Client: Which surface of the target does this nanobody cover?

Consultant: The target is a ParB/Srx family N-terminal domain-containing protein from Gammaproteobacteria. The nanobody covers loops bearing proline and phenylalanine, along with a neighbouring helix and strands.

Client: Here is the target: MIRSKGGGKLYSVSGPIKPVGIVSSFDANDIRFSQNTVSYNKTEQSNGMKYTYDDLVSSMKKDGWKGEPVDVIKMPDGKVTSMDNTRIRAAREAGIKVQANLRDFDEALPKDMVDSGRFGLAKTWGEAITGRINNQSGGFSKNNPNGSAEFPRVTGKDK

And the starting nanobody: EVQLLESGGGEVQPGGSLRLSCAASGFTFSSRAMSWYRQAPGKQREWVSYIFPSGLSNYAESVKGRFTISRDNAKNTLYLQMSSLRAEDTAVYYCAKRRRTRRLTLDLEERYVWGQGTLVTVKP

Predicted structure:
């Protein structure tokens, strides 16, 4: 099962869709958010290292995009939205492009994502991101049924 | 062959209600997300609502609270219950299914299989 986090080589895509690789370079300002908040304090899952949102922005300003591509989903209104709200927000703030896999709304989730339970009973990218949007507080989904272009608030900075 | 047949449109007074239906055939309806779009005269086709097989759904801001999407998987039928209708709801309403494709496309009409549409007219 191929995942967005499996790429060791990244390709920039310009213009028409190309048959090489699955990764495209996106203007971070073109990718909408599926959440109204992101956490300031972060923990790297692979090694337990703690870092902050500001550390991420600084790393992006210094080194550009690193790590696996994000997944961006083509929503019913024709624009794209992602569940990786923190890295998109940081990329916008850092002024860098984002490496992303473009997913169709009906495209099946990878088996390991389905098996993880993180997305409930979702079987497609559209179901997963819709669930994320609908679970946000503060009336987010009413005003942003396909995602929001507005920056999520960074929360928890003084912890 | 995928077929989508909308019905239930008509004329209605402001504040009135209509229920649209879409009979679907030629694919496994119970496994696919379904959508309603609408097109007012002189305007681009716009998204109204979608629903997944599970019942998970969402609505355009302009219709949320007034329209309800639903589906009957046993009858292969999609519904749109419209209430509190307004003049700006006047449009041809289309049932739509996302087209299976190996390529990404930006063209809305190429991304979906459409029915013929059903006209809803909200009179002054």
């Amino acid at each position: 099962m191929i995942r967005s986090k499996g790429g060791g080589k990244l390709y920039s895509v310009s213009g028409p869709i190309k048959p090489v690789g699955i990764v495209s370079s996106f203007d971070a300002n073109d990718i909408r958010f599926s959440q109204n908040t992101v956490s300031y304090n972060k923990t790297e899952q692979s090694n337990g290292m703690k870092y902050t949102y500001d550390d991420l922005v600084s790393s992006m300003k210094k080194d550009g995009w690193k790590g696996e591509p994000v997944d961006v989903i083509k929503m019913p209104d024709g624009k794209v939205t992602s569940m990786d709200n923190t890295r998109i927000r940081a990329a916008r703030e850092a002024g860098i492009k984002v490496q992303a896999n473009l997913r169709d709304f009906d495209e099946a989730l990878p088996k390991d994502m389905v098996d993880s339970g993180r997305f409930g009973l979702a079987k497609t990218w559209g179901e997963a991101i819709t669930g994320r949007i609908n679970n946000q507080s503060g009336g987010f989904s009413k005003n942003n049924p396909n995602g929001s272009a507005e920056f999520p608030r960074v929360t928890g900075k003084d912890k | 062959e995928v077929q989508l047949l909308e019905s239930g449109g008509g004329e209605v007074q402001p504040g009135g209600s209509l229920r649209l239906s879409c009979a679907a055939s030629g694919f496994t309806f119970s496994s696919r997300a379904m959508s309603w779009y609408r097109q007012a005269p002189g305007k681009q086709r716009e998204w109204v609502s979608y629903i997944f097989p599970s019942g998970l759904s969402n609505y355009a801001e302009s219709v949320k609270g007034r329209f309800t999407i639903s589906r009957d998987n046993a009858k292969n039928t999609l519904y749109l219950q419209m209430s509190s209708l307004r003049a700006e709801d006047t449009a041809v309403y289309y049932c739509a299914k996302r087209r299976r494709t190996r390529r990404l496309t930006l063209d809305l009409e190429e991304r979906y299989v459409w029915g013929q549409g059903t006209l809803v007219t909200v009179k002054p």

Consultant: Numbering is sequential along each chain, not by an antibody scheme. All structures and binding changes here are computed, with no measurement to confirm them.

Client: After the first mutation, Tyr50 to Leu in CDR2, how well does the nanobody bind?

Consultant: Far less well, the prediction says. Tyr50 rests against the target's Pro76, Phe105 and Thr130, and hydrogen-bonds to that threonine. Leucine lacks both ring and hydroxyl, which may be why no reliable complex emerges.

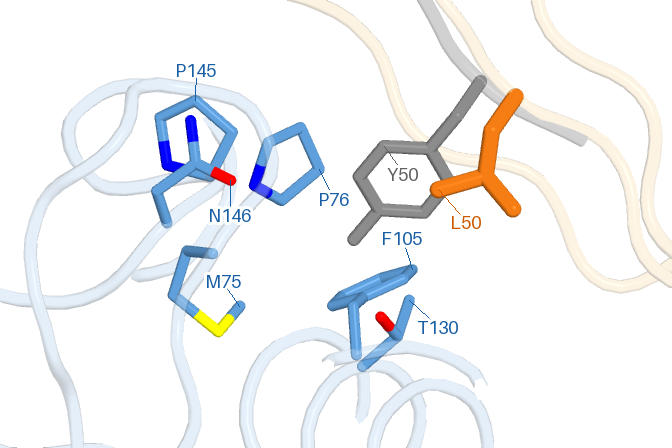
Tyr50 to Leu near target Pro76, Phe105 and Thr130, with the old side chain gray, the new one orange and target residues blue. Each close-up shows one of several predicted models, with close polar atoms joined by dashes; the text goes by what most predictions agree on, which may be fewer bonds.

Client: Does Phe52 to Tyr, also in CDR2, improve binding?

Consultant: No, predicted binding is much worse. Phe52 fits against the target's Phe105 and helix residues Gly126, Glu127 and Thr130. An added hydroxyl may be hard to accommodate there, though the variant's placement is too uncertain to tell.

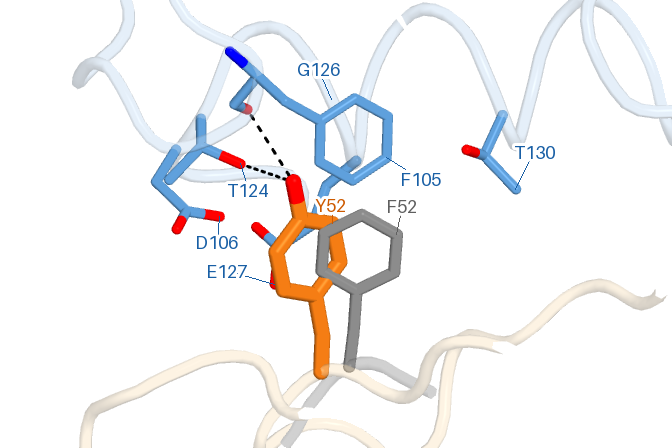
Phe52 to Tyr near target Phe105, Gly126, Glu127 and Thr130.

Client: Should I prioritize Asn58 to Leu in CDR2?

Consultant: No, expected binding falls sharply. Asn58 hydrogen-bonds to the target's Asn134 and touches its Pro145. Leucine is similar in size but cannot make that bond, a plausible reason it yields no dependable pose.

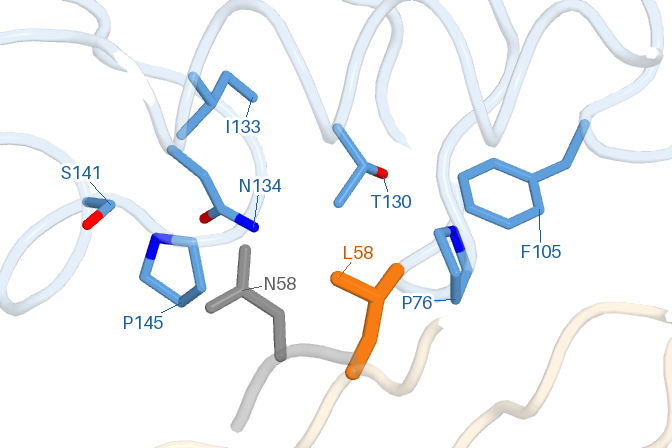
Asn58 to Leu near target Asn134 and Pro145.

Client: Would Leu56 to Lys in CDR2 help or hurt?

Consultant: It is predicted to hurt badly. Leu56 lies against the target's Glu127 and Thr130. Lysine could in principle pair with the glutamate, but no convincing arrangement appears, so nonpolar packing may matter more.

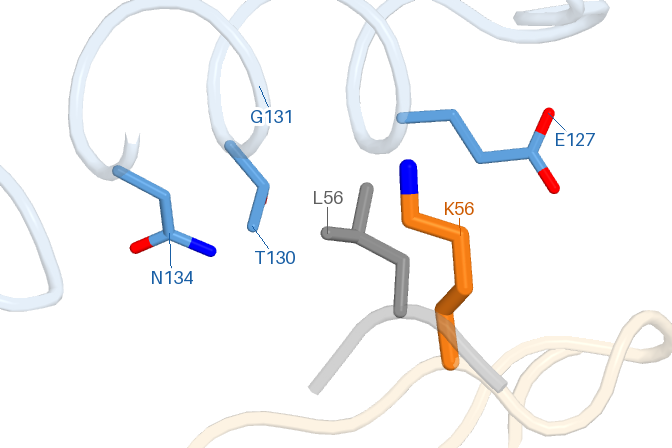
Leu56 to Lys near target Glu127 and Thr130.

Client: True or false: Phe52 to Asp would favor binding.

Consultant: False; modelled binding is far weaker, with no trustworthy pose. Aspartate removes the ring beside the target's Phe105 and would probably bring negative charge near its Glu127.

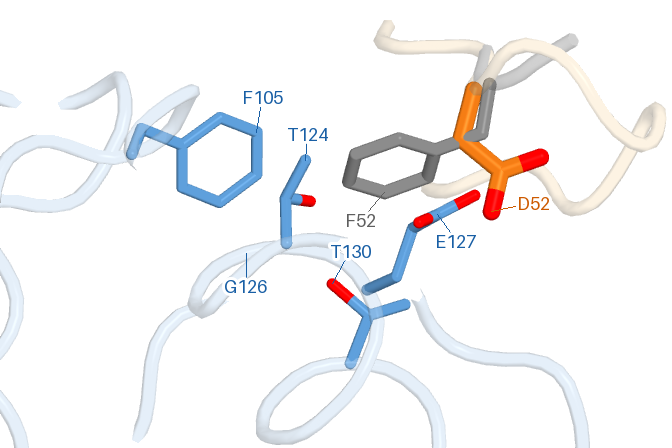
Phe52 to Asp, laid onto the earlier design's pose, near target Phe105 and Glu127.

Client: How well does the nanobody bind after Tyr50 to Met?

Consultant: Far less well, by prediction, and its position is uncertain. Methionine is flexible and hydrophobic, but like leucine it presumably cannot replace the ring against the target's Pro76 and Phe105, or the hydrogen bond.

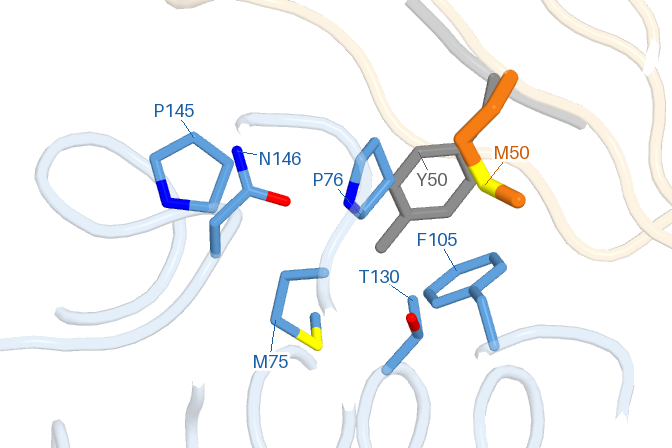
Tyr50 to Met near target Pro76, Phe105 and Thr130.

Client: Does Phe52 to His, with Leu106 to Arg in CDR3, improve binding?

Consultant: No, computed binding drops steeply, leaving no clear pose. Histidine offers the target's Phe105 a smaller, more polar ring. Leu106 only grazes the target's Lys74, which might repel arginine. Either mutation could be responsible.

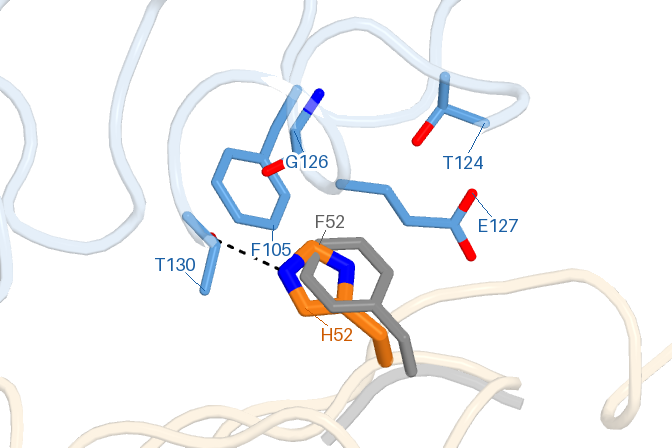
Phe52 to His near target Phe105, Gly126 and Thr130.

Client: Should I prioritize Arg111 to Met in CDR3?

Consultant: Yes, predicted binding rises over the starting design. Arg111 holds a positive charge close to the target's Lys74, whereas neutral methionine settles against its Gly78. Relief of repulsion probably explains the gain, even though the binder's Arg98 loses contact with target Phe105. This becomes the best design so far.

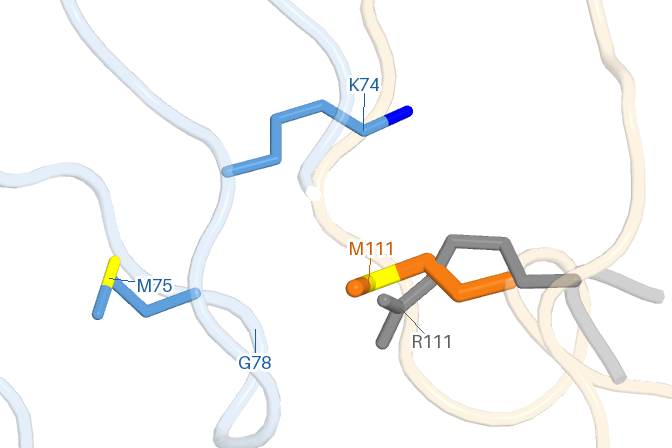
Arg111 to Met near target Lys74 and Gly78.

Client: On that design, would Tyr112 to Pro in CDR3 help or hurt?

Consultant: It is expected to hurt. Tyr112 brushes the target's Pro76, while proline makes no consistent contact. The binder's Trp47 gains target Asp77, but its Leu104 loses target Leu102. Proline's constrained backbone may reshape the loop.

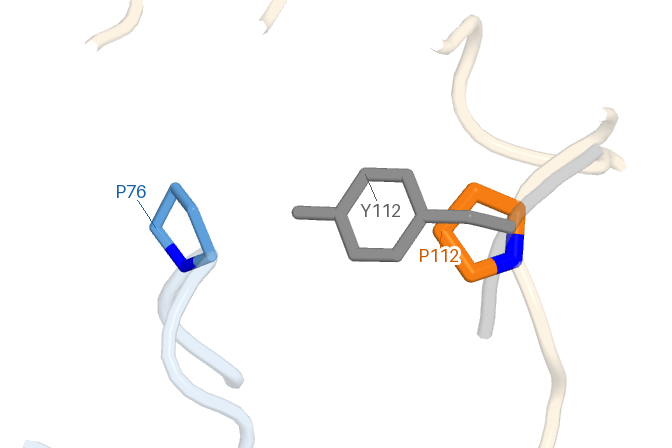
Tyr112 to Pro near target Pro76.

Client: True or false: Tyr50 to Thr with Leu56 to His would favor binding.

Consultant: False; predicted binding is much poorer, with no settled pose. Threonine probably cannot span the target's Pro76, Phe105 and Thr130 as tyrosine does, and histidine replaces a nonpolar contact with its Glu127 and Thr130. This round cannot separate their effects.

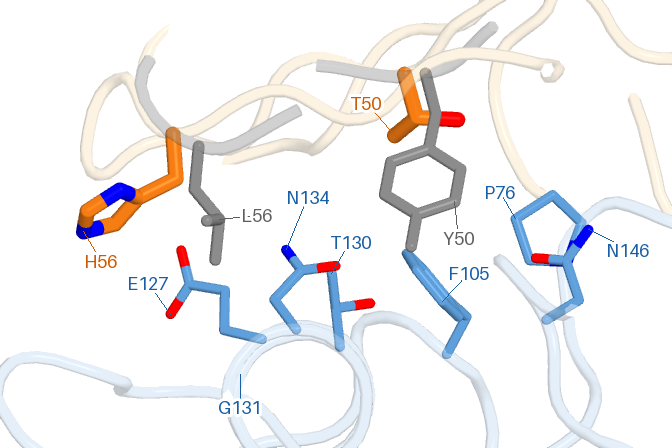
Tyr50 to Thr and Leu56 to His near target Pro76, Phe105, Glu127 and Thr130.

Client: After Arg98 to Gln in CDR3, how well does it bind?

Consultant: Better, according to the prediction. Arg98 forms a salt bridge with the target's Asp104 but also sits close to its positive Lys74. Glutamine still touches Asp104, adds Phe105, and hydrogen-bonds to the target backbone at Phe105 and Asp106. The binder's Thr101 also gains a backbone hydrogen bond to target Asp104. Less repulsion and new bonds apparently outweigh the lost salt bridge. Gln98 joins Met111 in the best design so far.

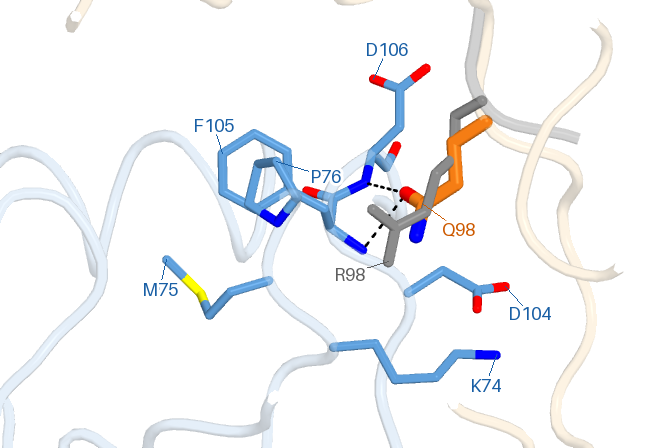
Arg98 to Gln near target Lys74, Asp104, Phe105 and Asp106.

Client: Does Thr105 to Ser in the binder's CDR3 improve binding?

Consultant: No, it is predicted to be roughly neutral, so threonine stays. Threonine skims the target's Lys74 and Leu102, and serine only Lys74, suggesting that the methyl group contributes little.

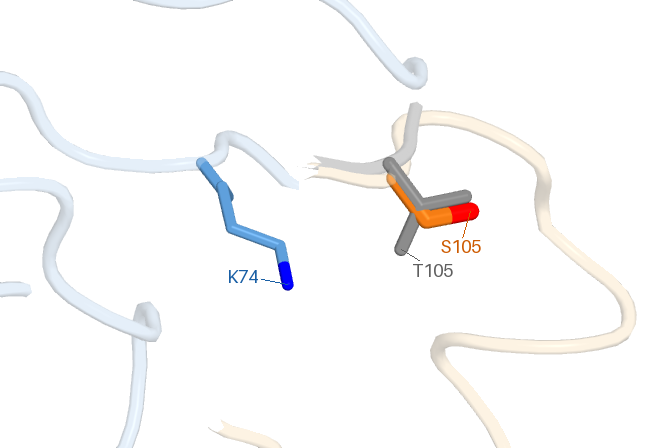
Thr105 to Ser near target Lys74.

Client: Should I prioritize Tyr112 to Phe?

Consultant: There is no particular reason to; computed binding is about the same. Either ring only brushes the target's Pro76, so the hydroxyl seems dispensable. This round leaves tyrosine in place.

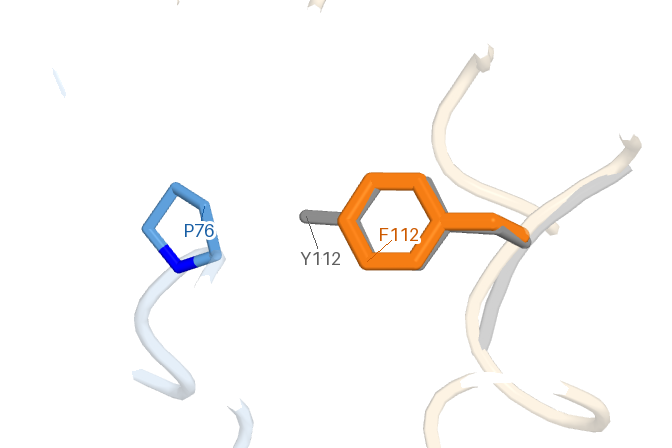
Tyr112 to Phe near target Pro76.

Client: Would Leu104 to Tyr in CDR3 help or hurt?

Consultant: Neither, by prediction, so leucine stays. Both lie against the target's Phe26 and Leu102. The binder's Thr101 loses its bond to target Asp104, while its Arg102 leaves both target Ile22 and the like-charged Arg103, changes that may offset each other.

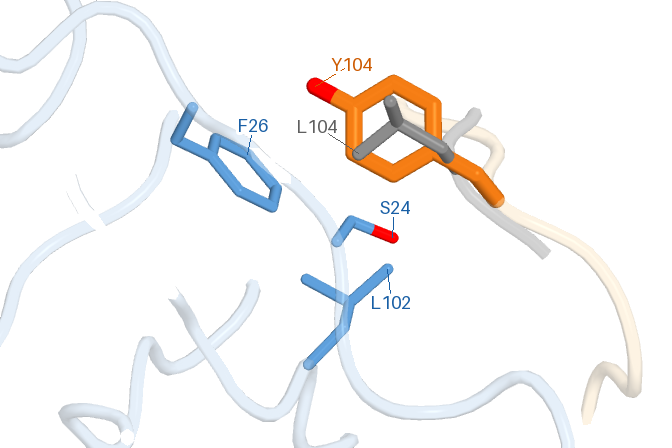
Leu104 to Tyr near target Phe26 and Leu102.

Client: True or false: relative to the best design so far, Met111 to Gln with Tyr112 to Phe would favor binding.

Consultant: True, predicted binding improves, and both are carried forward. Met111 by now scarcely reaches the target's Lys74 and Met75. Glutamine lies against Lys74 and Gly78 and hydrogen-bonds to the latter's backbone, while Phe112 rests on target Pro76 and Gly78. In the binder's framework, Tyr37 gains a bond to the backbone of target Asp77, though Trp47 loses target Pro76 and Pro145. Since Phe112 alone is neutral, Gln111 probably matters, either by itself or in partnership with it.

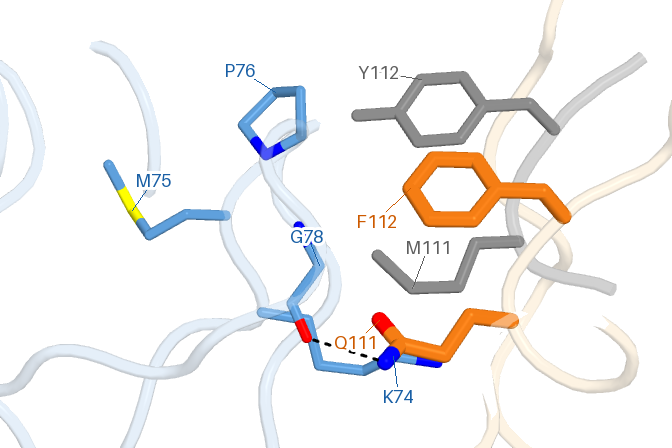
Met111 to Gln and Tyr112 to Phe near target Lys74, Pro76 and Gly78.

Client: After Ser31 to Tyr and Arg32 to Lys in CDR1, how well does it bind?

Consultant: About as well, the prediction suggests, and neither is kept. Position 31 hardly reaches the target's Asp106 with either side chain, and lysine preserves arginine's charge and contact with that aspartate.

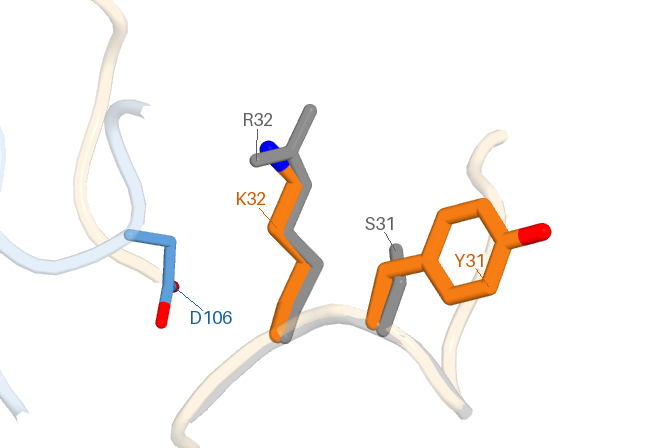
Ser31 to Tyr and Arg32 to Lys near target Asp106.

Client: Does Leu104 to Phe improve binding?

Consultant: No, modelled binding is about level, so leucine remains. Phenylalanine keeps the target's Phe26 and Leu102 and adds its Val80. The contacts don't explain why that brings no gain.

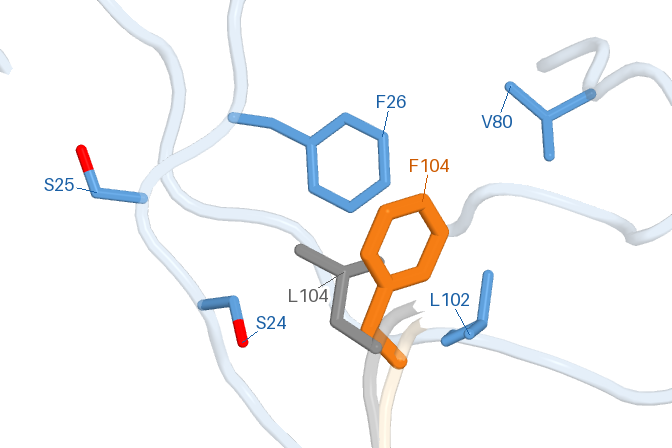
Leu104 to Phe near target Phe26, Val80 and Leu102.

Client: Which design is best overall?

Consultant: The one carrying Arg98 to Gln, Arg111 to Gln and Tyr112 to Phe, predicted to bind far better than the start: EVQLLESGGGEVQPGGSLRLSCAASGFTFSSRAMSWYRQAPGKQREWVSYIFPSGLSNYAESVKGRFTISRDNAKNTLYLQMSSLRAEDTAVYYCAKQRRTRRLTLDLEEQFVWGQGTLVTVKP

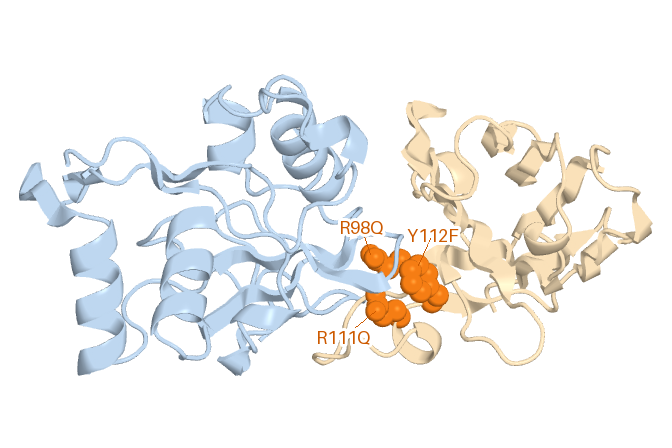
The final complex, with the target pale blue, the binder pale orange and side chains that differ from the start as orange spheres.

Client: So what does this target want from a binder?

Consultant: The predictions favor keeping CDR2 intact: Tyr50 and Phe52 around the target's Phe105, nonpolar Leu56 and polar Asn58. Every variant altered there fares far worse, even with just an added hydroxyl.

In CDR3, they favor neutral side chains at 98 and 111, with glutamines hydrogen-bonding to the target's backbone. Position 104 accepts leucine or an aromatic ring against the target's Phe26 and Leu102, and 112 suits an aromatic ring beside its Pro76. They argue against proline at 112, and against arginine at 98 or 111, close to the target's Lys74.